# Reading a minibinder interface on YabP

A phenylalanine sits on a strand of YabP, a sporulation protein from Bacillales, with a run of acidic residues just beyond it and aliphatic side chains nearby. Our 87-residue minibinder meets this surface with two helices. Every structure and every effect on binding here is a computational prediction, with nothing measured.

Target sequence: MVEPNKAKHQELHLLNRKLLDITGVLNVESFDSEEFLLQTELGAMTIRGHNLHIKNLNLEQGLVSIEGTVNSLSYLDPGSNSSSKGLLGKLFR

Starting binder: SLSKAQREARIAELRAGLAVWVPEEERIGKKVLELGDQYRAAERNGDSKARIDRLRRDHKDAFLEFMGYARLISSAQFQIAELEAQN

In silico complex, binder last:
Amino acid sequence: MVEPNKAKHQELHLLNRKLLDITGVLNVESFDSEEFLLQTELGAMTIRGHNLHIKNLNLEQGLVSIEGTVNSLSYLDPGSNSSSKGLLGKLFR
Amino acid sequence: SLSKAQREARIAELRAGLAVWVPEEERIGKKVLELGDQYRAAERNGDSKARIDRLRRDHKDAFLEFMGYARLISSAQFQIAELEAQN
Repeated sequence: MVEPNKAKHQELHLLNRKLLDITGVLNVESFDSEEFLLQTELGAMTIRGHNLHIKNLNLEQGLVSIEGTVNSLSYLDPGSNSSSKGLLGKLFR
Repeated sequence: SLSKAQREARIAELRAGLAVWVPEEERIGKKVLELGDQYRAAERNGDSKARIDRLRRDHKDAFLEFMGYARLISSAQFQIAELEAQN
């Protein structure tokens, strides 16, 4: 039996577009009322919306709860762009 | 290795710290949101570069202070949970 690599685990629970609970959060890189930038076990992530604020933040457990109106969630995966934008993408970060 | 009395005293110290840190985190969090709102409004309005740069710096400084308290609070809550599990 192969020991499973410690599977990276992340759950996103969005209730009524208003309450977003996220697990697997490694760090919060920035936030304001319209955007959160998170580092997660599955990559960097942006959350965009309106009137966003932190309802709960537990960095020891990797938990973030965000309240407001959620418009989008996006993973930022620079690896997917590495073939044609690799070096230039890294230089402009 | 800590006695029950020592564990309870440590929990009390941590809770006393939280009573200070949690309100400060909340206050600073509101400042982060206010400065972020001002920064985005300044960009939309085409305000001077100097004002936009100042707001960006002030927002970043408030964010870093908020994260300092957030880490302190999270660490304290974790320690309380571990100590309570030993009781």

The phenylalanine is target F31, and binder V32, L33, F63 and F66 surround it. Binder helix 1 also presents R40 to target D32, E34 and E35, while helix 2 runs along to target L57, L59 and E60. Each variant is built on and compared with the best design so far, which we call the template.

## F78R

We look first at F78R, and the predicted call is greatly reduced binding. Binder F78, late in helix 2, rests against E60 in a target loop. Arginine might seem a natural partner for glutamate, but the variant cannot be placed on the target with confidence. Perhaps the flat ring supplies a contact that a flexible, charged chain cannot.

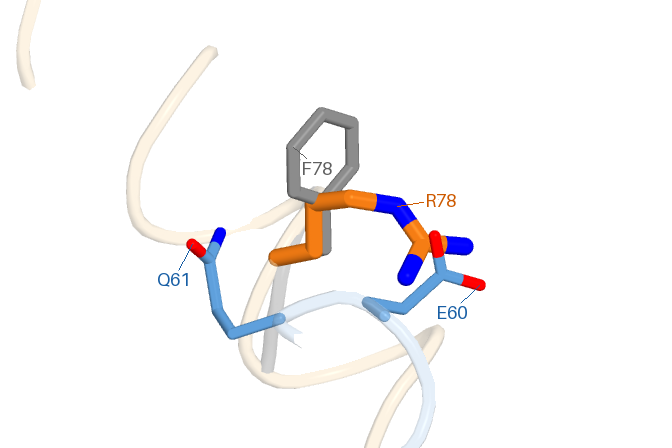
F78R overlaid on the template's pose near target E60 and Q61, with the old side chain gray, the new one orange and target residues blue. Throughout, dashed lines are the polar contacts of just the one model drawn; some don't hold up in repeat predictions, and the text doesn't count them.

## F63V

The predicted consequence of F63V is much weaker binding. Binder F63 on helix 2 lies across the target strand from V28 through F31. Valine is still hydrophobic but covers far less surface, and no reliable complex emerges. The starting design may depend on that coverage.

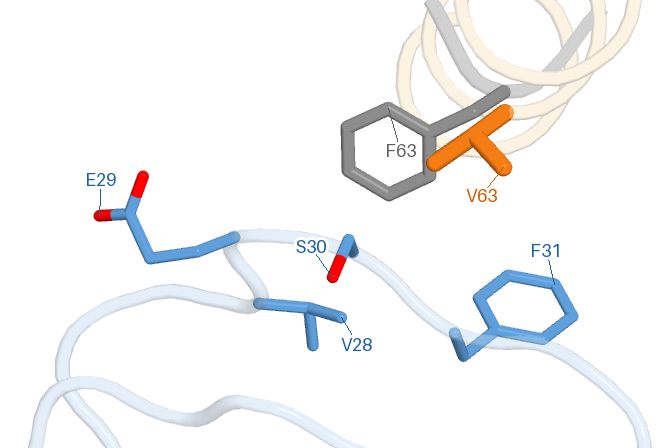
F63V overlaid on the template's pose beside target V28, E29, S30 and F31.

## R40F

R40F is evaluated for its effect on binding, and the computed call is strongly unfavorable. Binder R40 on helix 1 forms salt bridges with target D32, E34 and E35. With phenylalanine, the binding mode becomes uncertain, plausibly because an uncharged ring offers those carboxylates neither a countercharge nor hydrogen bonds.

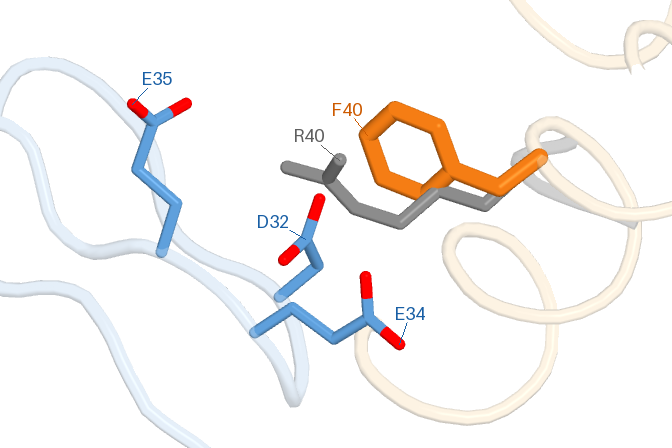
R40F overlaid on the template's pose near target D32, E34 and E35.

## V32H, F63Y and R71T

Should V32H, F63Y and R71T be adopted, the target is predicted to be held far more weakly. In the template, binder V32 and F63 touch target F31, while binder R71 hydrogen-bonds to target N27 and leans on target L59. The changes add polar groups around F31 and shorten the chain that reaches N27. No dependable pose results, and we cannot say which change is responsible.

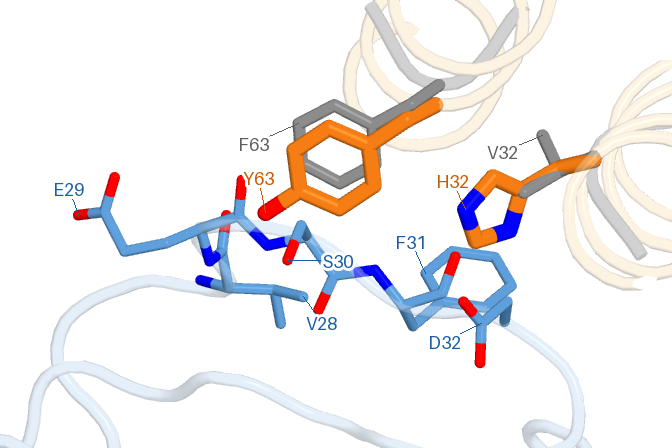
F63Y and V32H overlaid on the template's pose along target V28 to D32.

## D37E, F63L and F66L

Next come D37E, F63L and F66L, with a predicted call of sharply reduced binding. Binder D37 hydrogen-bonds to target S33, and binder F66 contacts target F31 and I54. This variant lengthens the acid and removes both binder rings next to F31, and its placement is unresolved. Thinner packing or a disturbed hydrogen bond could each contribute.

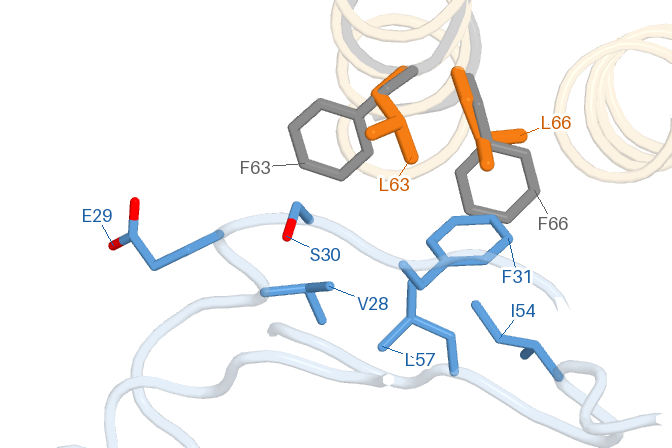
F63L and F66L overlaid on the template's pose near target F31, I54 and L57.

## F66W

The modelled consequence of F66W is greatly weakened binding. Tryptophan keeps the aromatic character with which binder F66 meets target F31 and I54, yet the complex loses its well-defined arrangement. A reasonable inference is that the fused rings are too broad for this space.

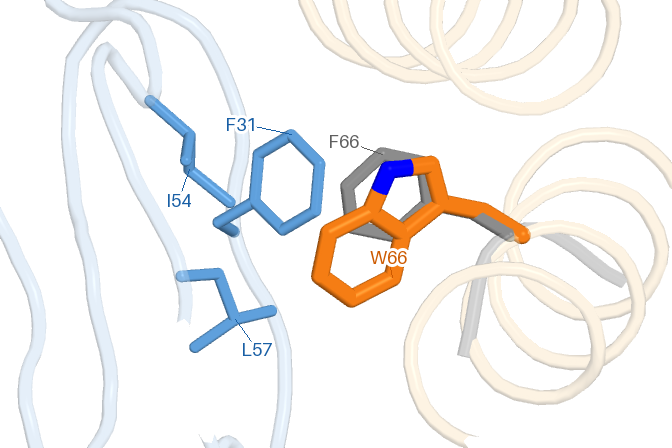
F66W overlaid on the template's pose beside target F31, I54 and L57.

## L33F, F63R and F78Y

When L33F, F63R and F78Y are evaluated together, the predicted call is unfavorable. Binder L33 touches target F31, D32 and S33, and phenylalanine there extends to L52 and H53 as well. Binder R63 hydrogen-bonds to the backbone of target E29 but gives up V28, and binder Y78 has no lasting contact with the target.

Elsewhere, binder A70 gains contact with target L57, while binder S74 still touches target N58 but loses its hydrogen bonds to that residue and to the E60 backbone. The losses may outweigh the gains, though no single change can be blamed.

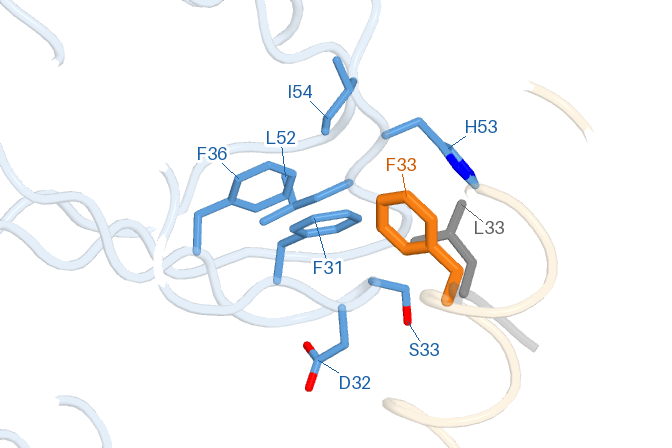
L33F among target F31, D32, S33, L52 and H53.

## R40Q

Should R40Q be adopted, we expect a much weaker hold on the target. Glutamine can donate hydrogen bonds, but it is shorter than arginine and cannot form salt bridges with target D32, E34 and E35. The variant finds no convincing pose, which suggests that polarity alone is insufficient at this acidic patch.

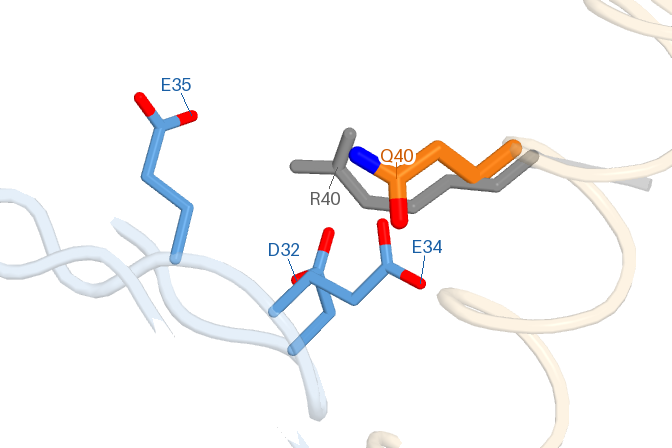
R40Q overlaid on the template's pose near target D32, E34 and E35.

## H59K, L64K and F66Y

We now look at H59K, L64K and F66Y, and the predicted call is enhanced binding. Binder H59 on helix 2 hydrogen-bonds to the backbone of target F31, whereas lysine lies against target D32 and forms a salt bridge with it. Binder Y66 keeps the contacts with target F31 and I54, and position 64 makes no sustained contact as either leucine or lysine.

The added charge pair is an attractive explanation, but the changes are not tested separately. All three are carried forward as the new template.

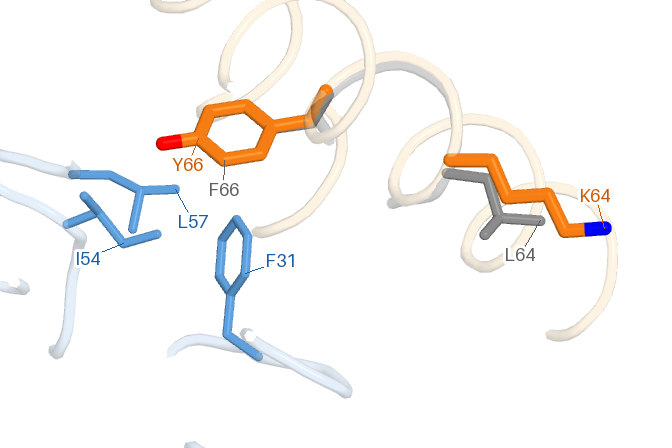
F66Y and L64K, shown with target F31, I54 and L57.

## V32I, R40K and M67V

The expected consequence of V32I, R40K and M67V is far weaker binding. Isoleucine adds bulk beside target F31. Lysine keeps the charge of binder R40 but lacks the broad guanidinium group suited to bridging carboxylates. Valine shortens binder M67, which reaches target V28 and L57. Each change looks conservative, yet together they leave no trustworthy model of the complex.

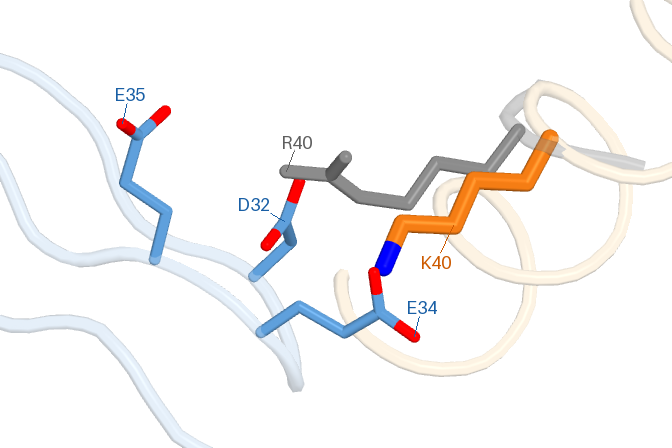
R40K overlaid on the template's pose near target D32, E34 and E35.

## K59R, M67R and A70K

Evaluating K59R, M67R and A70K gives a strongly unfavorable prediction. In the template, binder K59 pairs with target D32, M67 meets target V28 and L57, and A70 only grazes L57. The variant's position on the target is uncertain. Long cationic chains at 67 and 70 probably suit this hydrophobic patch poorly, although a cost from K59R cannot be excluded.

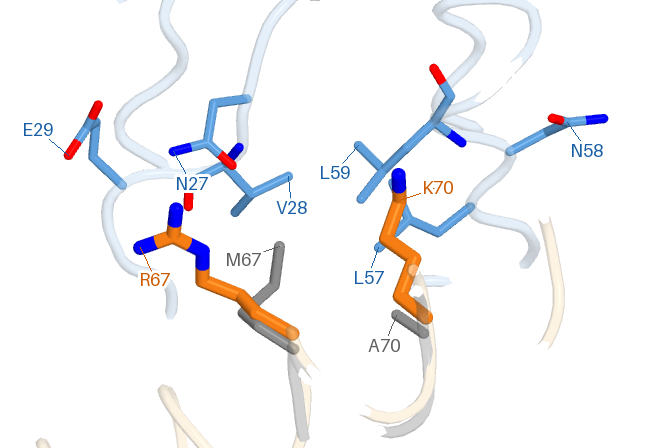
M67R and A70K overlaid on the template's pose near target N27, V28, L57 and L59.

## V32I

Should V32I be adopted alone, the target is predicted to be held much more weakly. Binder I32 touches target F31 just as valine does, and binder R40 even gains a hydrogen bond to target S33, so the contacts do not explain the loss. The result does caution against blaming R40K or M67V for the earlier combination that included V32I.

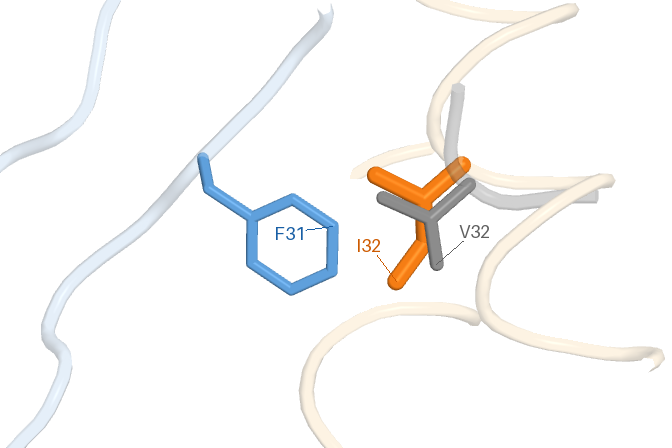
V32I beside target F31.

## L33I

Looking at L33I, the predicted call is essentially no effect on binding. Isoleucine on helix 1 meets target F31, D32 and S33, as leucine does. The two are the same size, and the site appears to tolerate the different branching. The template keeps L33.

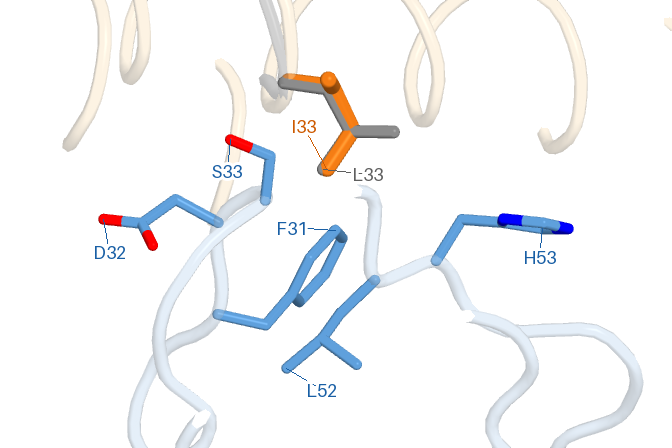
L33I with target F31, D32, S33, L52 and H53.

## L33M

The computed consequence of L33M is greatly weakened binding. Methionine preserves leucine's contacts with target F31, D32 and S33 and also reaches H53, so no missing contact accounts for the result. The site may prefer a compact, branched chain to a longer one, and touching more of the target need not help.

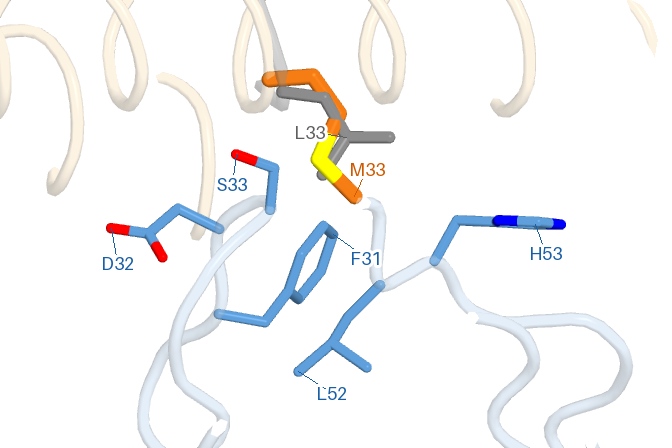
L33M with target F31, D32, S33, L52 and H53.

## R40E, A70Q and S75A

R40E, A70Q and S75A are evaluated together, and the predicted call is strongly unfavorable. Binder A70 and S75 only brush target L57 and E60, respectively, whereas R40 is engaged with target D32, E34 and E35. No clear binding mode remains. Repulsion between the new glutamate and those acids is the likeliest cause and fits the single changes at 40, although it is not isolated here.

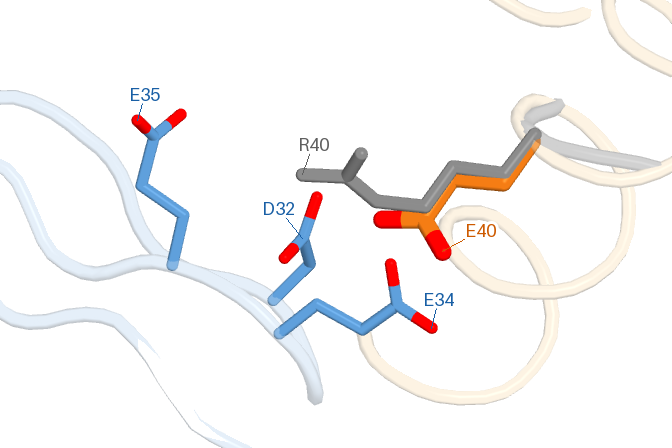
R40E overlaid on the template's pose near target D32, E34 and E35.

## M67W

Should M67W be adopted, the modelled grip on the target becomes far weaker. Tryptophan keeps methionine's contacts with target V28 and L57, adds I54 and L59, and hydrogen-bonds to N27. Binder S74 and F78 also pick up target L57 and Q61, respectively.

However, binder Y66 loses target I54, and binder D37 and R71 lose their hydrogen bonds to target S33 and N27. The large ring seems to make room for itself by unsettling both helices' contacts.

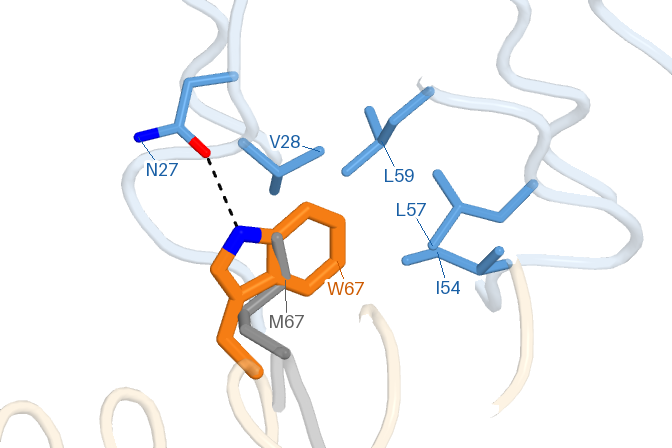
M67W among target N27, V28, I54, L57 and L59.

## F63V

We look at F63V again, now on the template carrying K59, K64 and Y66, and the predicted call is enhanced binding. Valine gives up target V28 and E29 but keeps S30 and F31, and binder M67 gains contact with target L59. A smaller side chain may let helix 2 settle more closely.

The same change is predicted to be very costly in the starting design, so its value depends on its surroundings. Perhaps the K59 salt bridge or Y66 makes the ring at 63 dispensable. V63 joins the template.

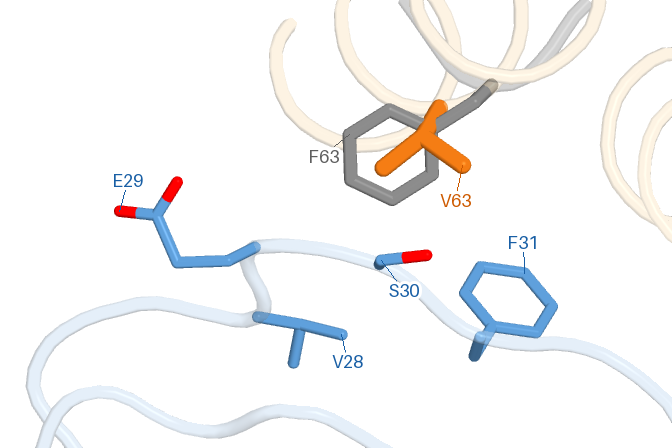
F63V beside target V28, E29, S30 and F31.

## S74R

The predicted consequence of S74R is much weaker binding. Binder S74 lies against target L59 and hydrogen-bonds to its backbone, while arginine touches target H53 instead. Binder R71 also loses target L59, and binder F78 loses target E60. This pattern suggests that the long side chain cannot fit where serine does and the binder shifts.

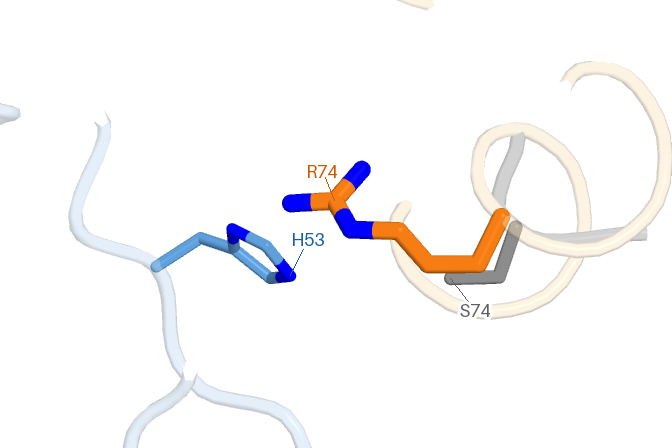
S74R near target H53, with the template overlaid on the variant's pose.

## The resulting design

The best design carries H59K, F63V, L64K and F66Y. Its interface is modelled with confidence, and its predicted binding is far better than that of the starting design.

Final binder: SLSKAQREARIAELRAGLAVWVPEEERIGKKVLELGDQYRAAERNGDSKARIDRLRRDKKDAVKEYMGYARLISSAQFQIAELEAQN

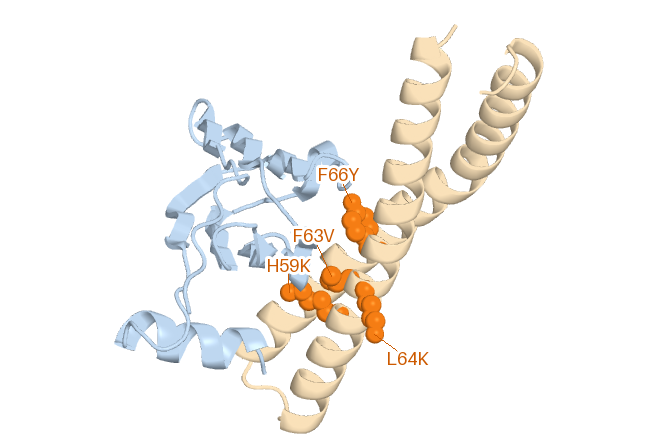
The whole final complex, with the target pale blue, the binder pale orange and side chains that differ from the start as orange spheres.

## What YabP asks of a binder

Around target F31, the predictions favor closely fitted hydrophobic side chains: valine at binder position 32, leucine or isoleucine at 33, and a single aromatic ring at 66, tyrosine in the best design. Valine is preferred at 63 only once K59, K64 and Y66 are present.

At target D32, E34 and E35, they favor positive charge. Every variant that replaces binder R40 fares much worse, and binder K59 adds a salt bridge to D32. Binder D37 supplies a hydrogen bond to neighboring target S33.

Along the rest of helix 2, they favor keeping M67 against target V28, L57 and L59, a small A70 beside L57, and R71 reaching N27. A small, polar S74 suits the target L59 backbone, and F78 covers E60.

The predictions argue against neutralizing or reversing the charge at binder position 40, and against extra bulk or reach, such as isoleucine at 32, methionine at 33, tryptophan at 66 or 67, or arginine at 74 or 78. A nearby opposite charge or an added contact is not enough by itself to improve predicted binding.